Scientist: How can a nanobody grip a mostly helical surface where exposed hydrophobic side chains sit beside serines and positive charges? It has to bury the greasy parts without leaving the polar ones unpartnered. The target is an anti-sigma factor antagonist from Bacteroidota.

Target sequence: MILIETNNEKAIIIEIRGRLDTTNFSQLEQKIMGHIEAGKIDILIDCSAMDYVSSSGLRIFLIALKKITALNGQFVLCGLMDNIREIFEISGFTSIFKIYDDQQTALHTF

Starting nanobody, numbered sequentially along the chain: QVQLVESGGGLVQVGGSLRLSCVVSGSISRILLIGWYRQAPGKRREMVADIITSNIIDYAGSVKGRFTISRDNAKKTSYLQMNNVKPEDTGVYYCRLLSDSDYWGQGTQVTVSS

A model of the two together, with the target as the first chain:
């Protein structure tokens, strides 16, 4: 798994490349929690190169959403591949996350 | 007002089996994820298993193939079936529930003896 971070004026953008699973979810968790602790509470996760997510990975998204929402920030996802979007639909996550097709569409919501 | 109550802990022999239960009580929105965690003496609390649906389940490598997590939404209950237990499985087992908030149970002790 590779994480690519960009500090945009509107949000911290974290791109996930590859698999988000039990072997690496802590790396993403530490990045997100580090930003929250630094007062960076507007975060966009770009999932356009993420081809797999485990329940542990989904748990990190849930925790981040709840923490950021409690701080009046925004936690937004974009670029879900079709197989990943289907997982979100089956899990009921599409009703609780803000999900957009790409970064540019998502960044207009910040 | 939401409470998680773990049960089923106790003493179990090496190679034996034990079933833990976590019952959710109170008024709660949709339960999104249930997890089991454990903390051994002198170690950090670690994830054992997570379940979102019967098809979206994750296990720690140390328990894969031996432990099985399940959930019964009608009973608002999660089970952790522990088979072929080892001394390193000794610890306090906690239920975690993610819904509108992040809830933890009080823990139940599991002790594996030879």
């Amino acid at each position: 798994m590779i994480l690519i971070e960009t500090n945009n004026e509107k949000a911290i953008i974290i791109e996930i490349r590859g698999r988000l699973d039990t072997t690496n979810f802590s790396q993403l968790e530490q990045k997100i929690m580090g930003h929250i602790e630094a007062g960076k509470i507007d975060i966009l996760i770009d999932c356009s190169a993420m081809d797999y997510v485990s329940s542990s990975g989904l748990r990190i998204f849930l925790i981040a959403l709840k923490k950021i929402t409690a701080l009046n920030g925004q936690f937004v996802l974009c670029g879900l591949m079709d197989n990943i979007r289907e997982i979100f639909e089956i899990s009921g996550f599409t009703s609780i996350f803000k999900i957009y097709d790409d970064q540019q569409t998502a960044l207009h919501t910040f | 007002q939401v409470q998680l109550v773990e049960s089923g802990g106790g003493l179990v022999q090496v190679g034996g089996s034990l079933r833990l239960s976590c019952v959710v009580s109170g008024s709660i929105s949709r339960i999104l994820l249930i997890g089991w965690y454990r903390q051994a003496p002198g170690k950090r609390r670690e994830m054992v298993a997570d379940i979102i649906t019967s098809n979206i389940i994750d296990y720690a490598g140390s328990v894969k193939g031996r432990f099985t997590i399940s959930r019964d939404n009608a009973k608002k209950t999660s089970y952790l079936q522990m088979n072929n237990v080892k001394p390193e499985d000794t610890g306090v087992y906690y239920c975690r529930l993610l819904s509108d908030s992040d809830y933890w149970g009080q823990g139940t002790q599991v002790t594996v003896s030879s």

Colleague: Every structure and binding outcome here is computed, and none is measured. Initially, binder L32 in CDR1 rests on target L62 and I96, and I52 in CDR2 meets target S55, L58 and S91. Target R59 forms a salt bridge with binder D50 and a hydrogen bond with framework Y37.

Scientist: Is the predicted effect of S54G with I56L, both in CDR2, positive, negative or null?

Colleague: Strongly negative. Binder I56 lies against target S55, while binder S54 has no steady partner. The candidate has no reliable pose, so its contacts are unknown. Glycine may loosen the loop.

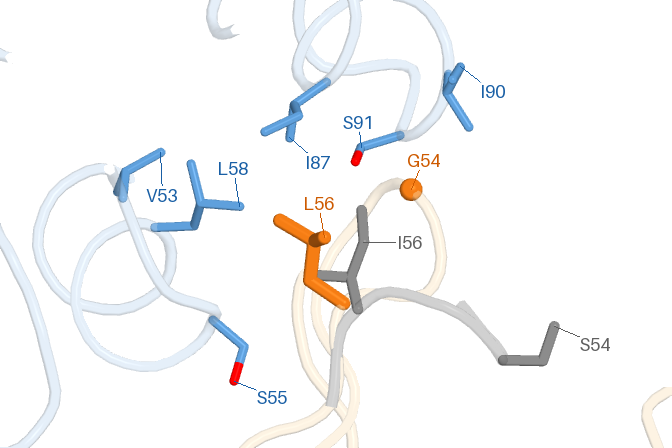
I56L and S54G overlaid on the earlier pose near target S55 and I87, with old side chains gray, new ones orange and target residues blue. Only one of the repeated predictions is pictured each time, with dashes for its possible hydrogen bonds; the text follows the consensus of the predictions, so the two can differ.

Scientist: Do L33F in CDR1, N55G in CDR2 and D100S in CDR3 improve predicted binding?

Colleague: No, they make it much worse. Binder L33 leans on target R59, D100 grazes target K66, and N55 makes no lasting contact. No dependable pose emerges. A phenyl ring might crowd the arginine, but any of these swaps could be responsible.

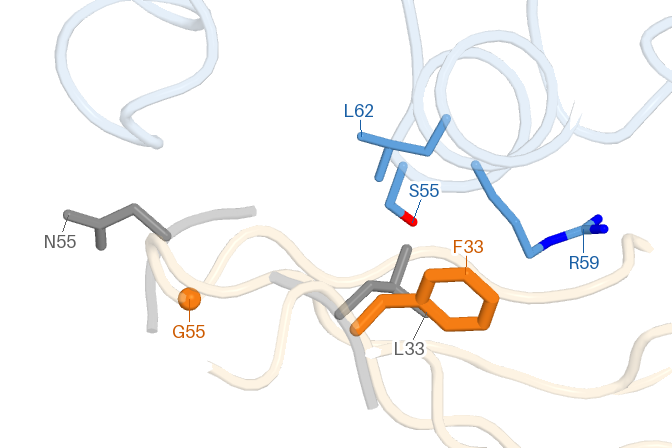
L33F and N55G, with target S55, R59 and L62.

Scientist: Is L33F with I57Y, in CDR2, expected to be favourable or unfavourable?

Colleague: Unfavourable. Binder I57 only brushes target S55, and the new pose is uncertain. Both losing candidates with L33F replace the leucine beside target R59, which casts suspicion on the ring without isolating it.

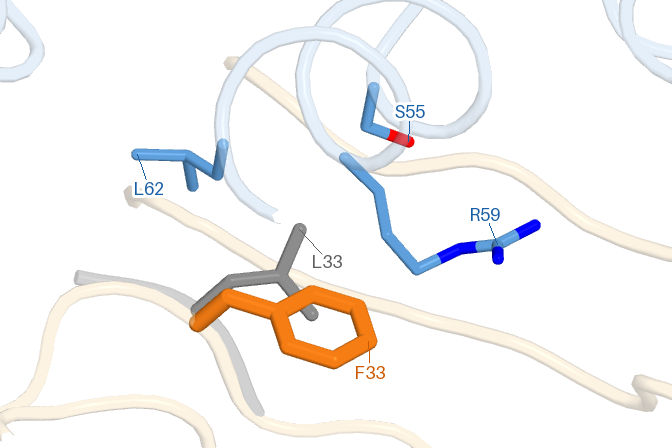
L33F beside target S55, R59 and L62.

Scientist: Are I56K and Y59N in CDR2, with S99A in CDR3, a predicted upgrade over the running best?

Colleague: No, a large downgrade. In the start, binder I56 contacts target S55, Y59 skims target T22, and S99 has a backbone hydrogen bond with target K66. Adding a charge, removing a ring and dropping a hydroxyl together leaves no trustworthy pose and no clear culprit.

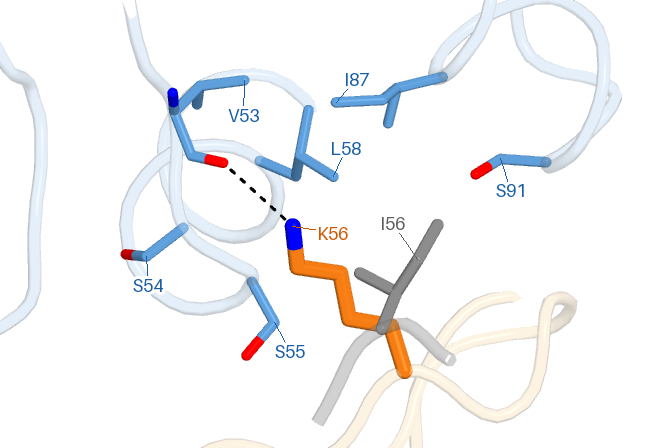
I56K near target S54, S55, L58 and I87.

Scientist: Do I52T in CDR2 and L98Y in CDR3 compromise predicted recognition?

Colleague: Yes, severely. Binder I52 fits against target S55, L58 and S91, and L98 against target R59, L62 and I63. Threonine offers less hydrophobic surface and tyrosine needs more room. Either could explain why the candidate cannot be placed convincingly.

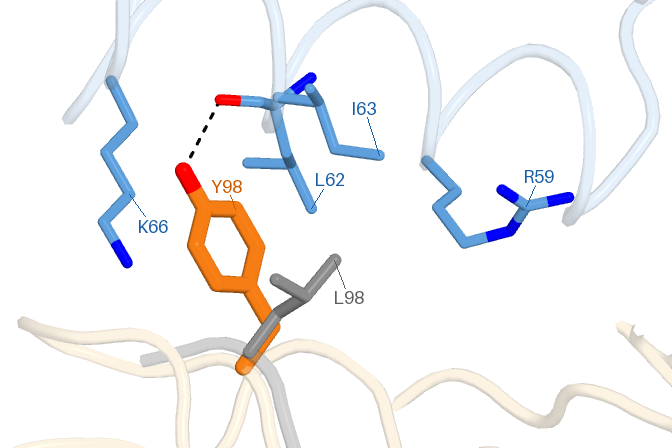
L98Y with target R59, L62, I63 and K66.

Scientist: What is the computed effect of D50G in CDR2, with L98M and S99R?

Colleague: Strongly negative, with no settled pose. Glycine removes the salt bridge to target R59, methionine alters the neighbouring packing, and arginine brings positive charge toward target K66. The electrostatics look poor, though the swaps cannot be separated.

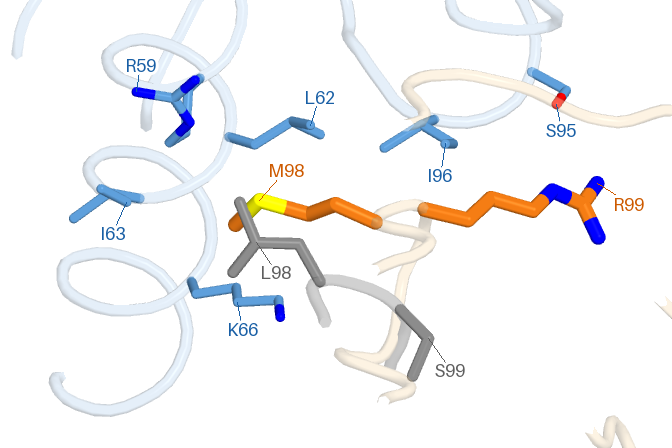
L98M and S99R near target R59, L62 and K66.

Scientist: Do Y59S and D100S improve modelled binding?

Colleague: No, it becomes much worse. Binder Y59 and D100 make only glancing contact with target T22 and K66, respectively, and the new pose is unreliable. Such light contacts don't explain the loss. The tyrosine may support the nanobody's own structure.

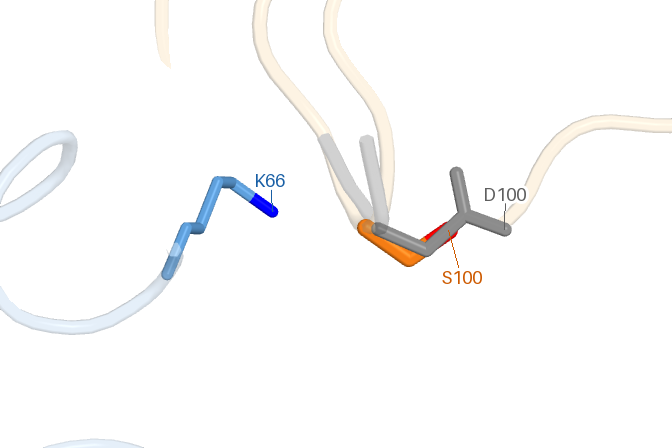
D100S beside target K66.

Scientist: Is Y59T with D100Y predicted to be favourable or unfavourable?

Colleague: Very unfavourable. The same marginal contacts are at stake, and again no credible pose results. Every candidate replacing binder Y59 has done badly, consistent with a supporting role, though each carries other swaps. The start remains the running best.

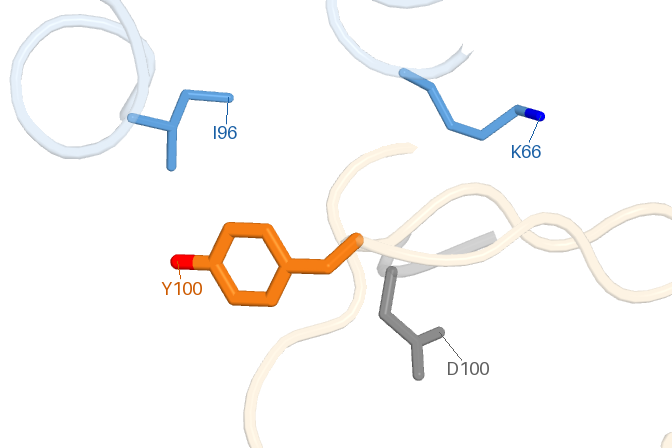
D100Y with target K66 and I96.

Scientist: Is L32Y in CDR1, with D100L and S101N in CDR3, a predicted upgrade?

Colleague: Yes, it's an upgrade, and all three swaps enter the running best. Binder Y32 keeps leucine's contacts with target L62 and I96 and also reaches F93. Binder positions 100 and 101 only graze target K66, before and after. A broad ring covering more of the hydrophobic patch is a plausible reason, although it isn't tested alone.

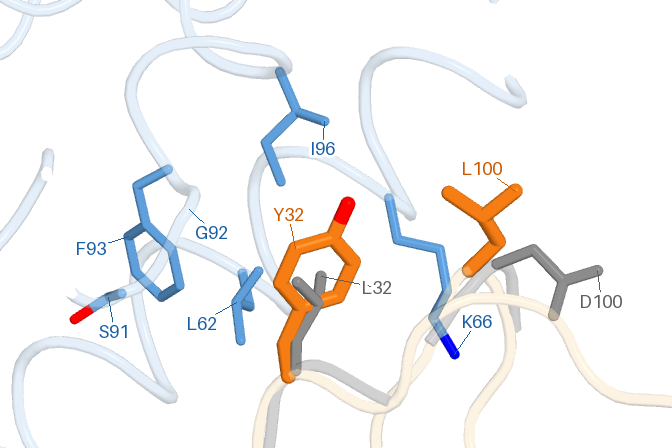
L32Y and D100L, with target L62, K66, F93 and I96.

Scientist: Do I56L, L100S and N101S compromise recognition in the predictions?

Colleague: No, it is essentially unaffected, and the running best stays. Binder residue 56 trades target S55 for I87, S100 gains a backbone hydrogen bond with target K66, and residue 101 remains peripheral. I56L and serine at 100 both appear in earlier losers, so their companions or the background probably matter.

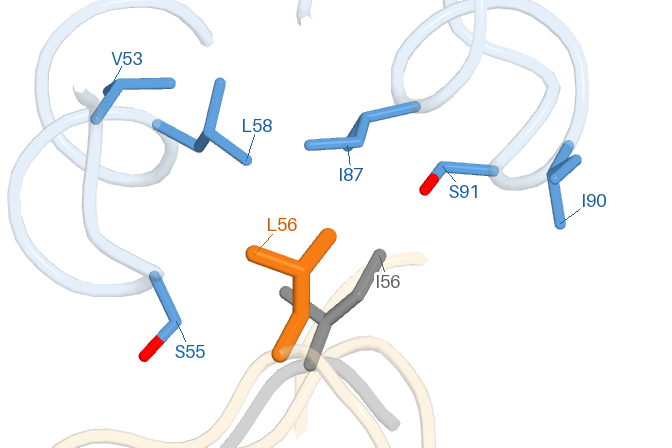
I56L among target S55, L58, I87 and I90.

Scientist: Is the predicted effect of N55I with L98N positive, negative or null?

Colleague: Positive, and both are carried forward. Binder I55 brushes target I90, where asparagine had no steady partner. Binder N98 gives up leucine's contacts with target L62 and I63 but hydrogen-bonds to R59 while lying against it. An amide oxygen suits arginine's donors, which may help.

Elsewhere, binder Y37 and R96 close against target R59, and N101 hydrogen-bonds to target K66. Binder I56 leaves target S55, and D58 loses hydrogen bonds with target S54 and S55.

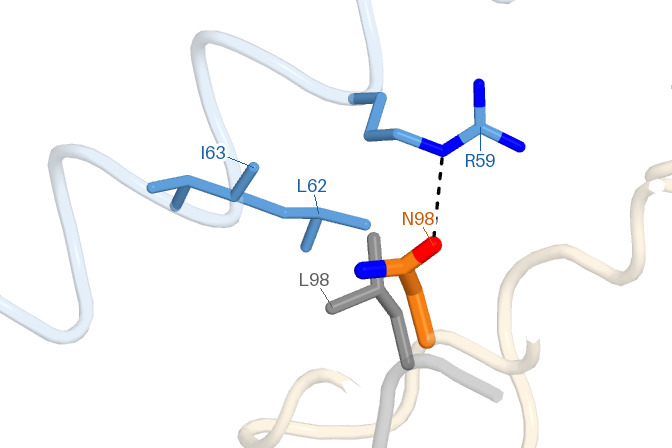
L98N beside target R59, L62 and I63.

Scientist: Do Y32F and R96Q, the latter in CDR3, improve expected binding?

Colleague: No, they make it far worse, and the pose becomes uncertain. Binder Y32 covers target L62, G92, F93 and I96, while binder R96 lies against target R59 despite their like charges. Removing that repulsion sounds helpful, but the arginine's packing or the tyrosine's hydroxyl may matter more.

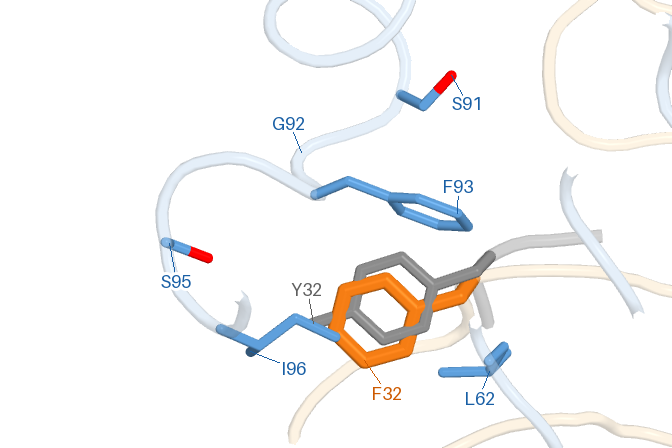
Y32F with target L62, G92, F93 and I96.

Scientist: Are I55L and N98Q favourable or unfavourable for predicted binding?

Colleague: Unfavourable. Binder L55 loses the light touch on target I90. Q98 settles against target L62 and no longer bonds to R59. Binder Y37 also lets go of R59, and Y32 leaves target G92. Glutamine's extra methylene probably misplaces the amide, though I55L may contribute.

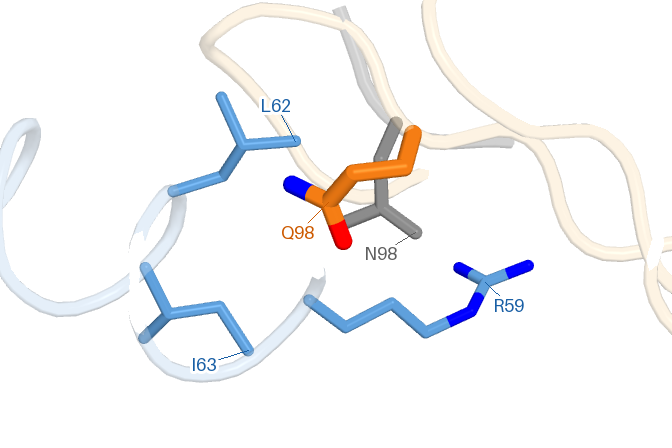
N98Q near target R59, L62 and I63.

Scientist: Are I52L and I56K a predicted upgrade over the running best?

Colleague: Yes, and the pair joins it. Binder L52 keeps target S91 and adds F93. Binder residue 56 moves from target I90 to S54, L58 and I87, and hydrogen-bonds to target Y52 and the backbone of target V53. Lysine seems suited to this, with a greasy stem and a polar tip.

Binder T53 also gains target S91 and D58 bonds to target Y52, while Y37 loses its packing against target R59. I56K appears in an earlier loser, so any benefit may depend on context.

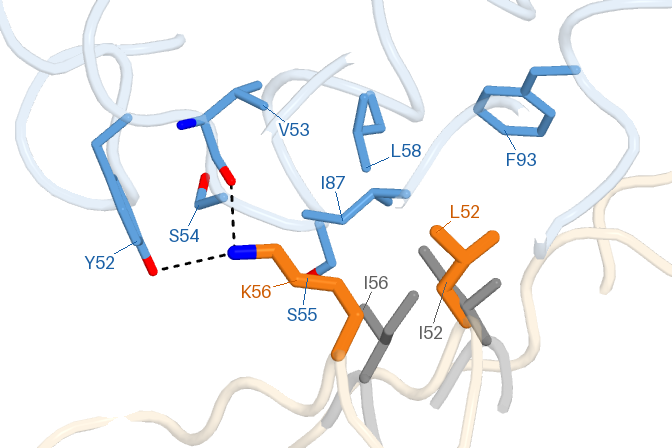
I56K and I52L, with target Y52, V53, L58, I87 and F93.

Scientist: Do L33I and S99G compromise modelled recognition?

Colleague: Yes, badly. Binder I33 adds target L58 and L62 to its R59 contact, and residue 99 skims target L62 either way. However, binder Y32 loses target L62, F93 and I96, while neighbouring I31 moves onto target G92, F93 and I96. The new contacts apparently don't repay displacing the tyrosine.

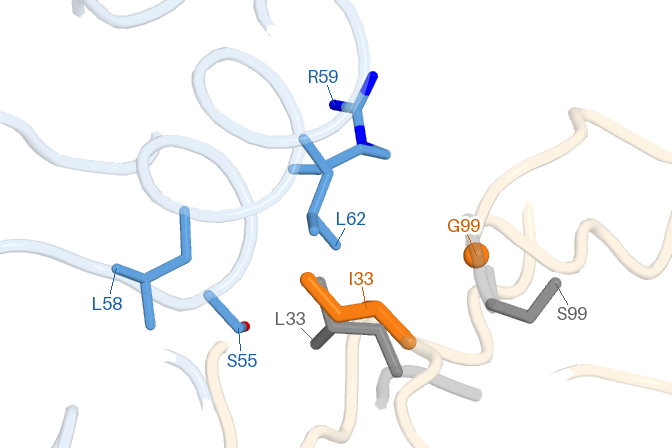
L33I with target S55, L58, R59 and L62.

Scientist: What is the predicted effect of T53V, in CDR2, with S99G?

Colleague: Strongly negative. Binder residue 53 keeps target S91 but loses I90, and G99 gains a backbone hydrogen bond with target K66. Binder I31 again takes over from Y32. Since S99G is common to both rearrangements, a more flexible CDR3 may be letting CDR1 shift.

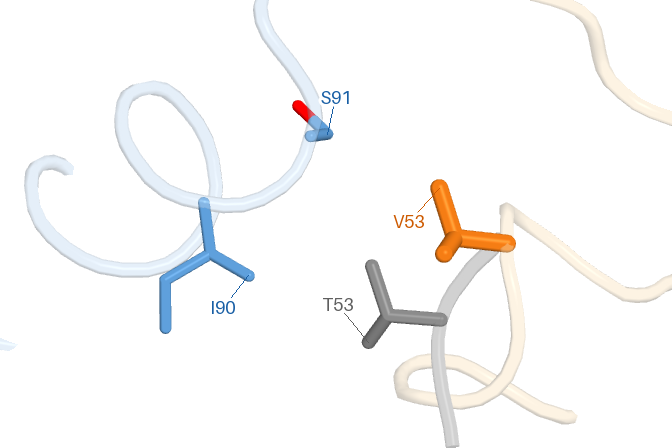
T53V beside target I90 and S91.

Scientist: Do Y32K and L33G improve computed binding?

Colleague: No, they make it much worse, leaving no believable pose. Lysine replaces the ring covering target L62, F93 and I96, and glycine removes the side chain against target R59. A charge on that greasy patch and a gap beside it could both be costly.

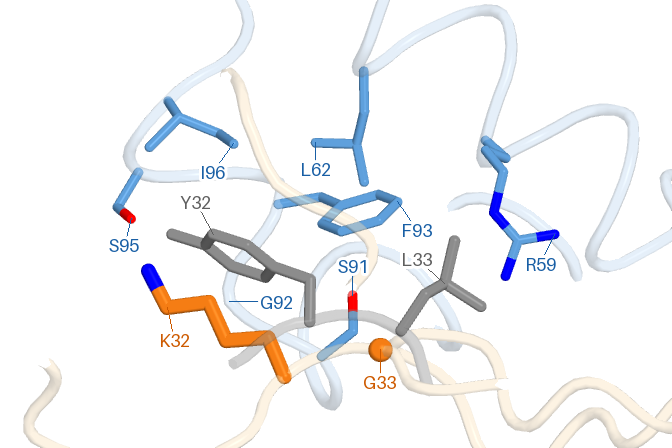
Y32K and L33G overlaid on the earlier pose, near target R59, L62, F93 and I96.

Scientist: Is I34V, in CDR1, with T53V predicted to be favourable or unfavourable?

Colleague: Neither; it looks neutral, so the running best stays. Binder residue 34 still only brushes target R59, and residue 53 loses target I90 and S91. Binder L33, L52 and I55 gain target S55, L58 and I90, respectively, while D50 and D58 lose contacts with target S55 and K56 leaves target L58. These changes may cancel. Tolerance of T53V here points further toward S99G in the earlier loss.

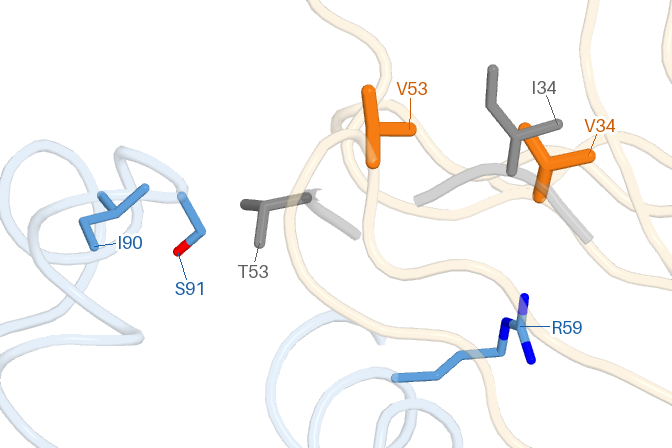
T53V and I34V, with target R59, I90 and S91.

Scientist: Is Y32K with L52S an expected upgrade?

Colleague: No, a steep downgrade, with no dependable pose. Binder Y32 and L52 both lie against target F93. Replacing them with a charged chain and a small polar one probably leaves that hydrophobic area poorly covered.

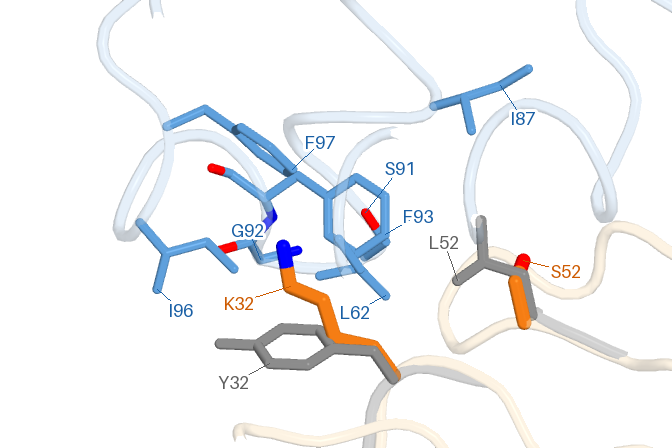
Y32K and L52S overlaid on the earlier pose, near target L62, S91, F93 and I96.

Scientist: Which design comes out best overall?

Colleague: The one carrying L32Y, I52L, N55I, I56K, L98N, D100L and S101N. It is predicted to bind far better than the start, with moderate confidence in its interface.

Final sequence: QVQLVESGGGLVQVGGSLRLSCVVSGSISRIYLIGWYRQAPGKRREMVADILTSIKIDYAGSVKGRFTISRDNAKKTSYLQMNNVKPEDTGVYYCRLNSLNDYWGQGTQVTVSS

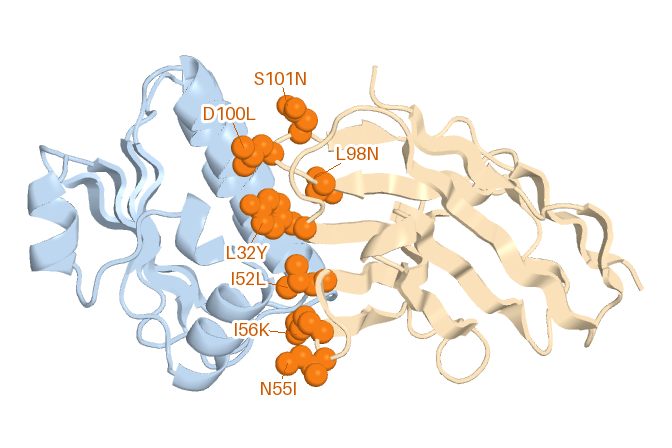
The final complex, with the target pale blue, the binder pale orange and side chains that differ from the start as orange spheres.

Scientist: What does this target want from a binder?

Colleague: The predictions favor hydrophobic cover over target L62, F93 and I96, supplied by tyrosine at binder 32 and helped by leucine at 52. Around target R59, they favor an acid at binder 50, hydrogen-bonding partners in Y37 and N98, and packing from L33 and R96. Toward target Y52, V53 and S55, they favor the long, polar-tipped K56 and the hydrogen bonds of binder D58. At the edges, binder R30 bonds to the backbone of target S91, and N101 to target K66.

They disfavor lysine at binder 32, small polar residues at 52, glycine at 99, glutamine at 98, and replacing L33, D50 or Y59. Every candidate combines swaps, so these preferences remain inferences.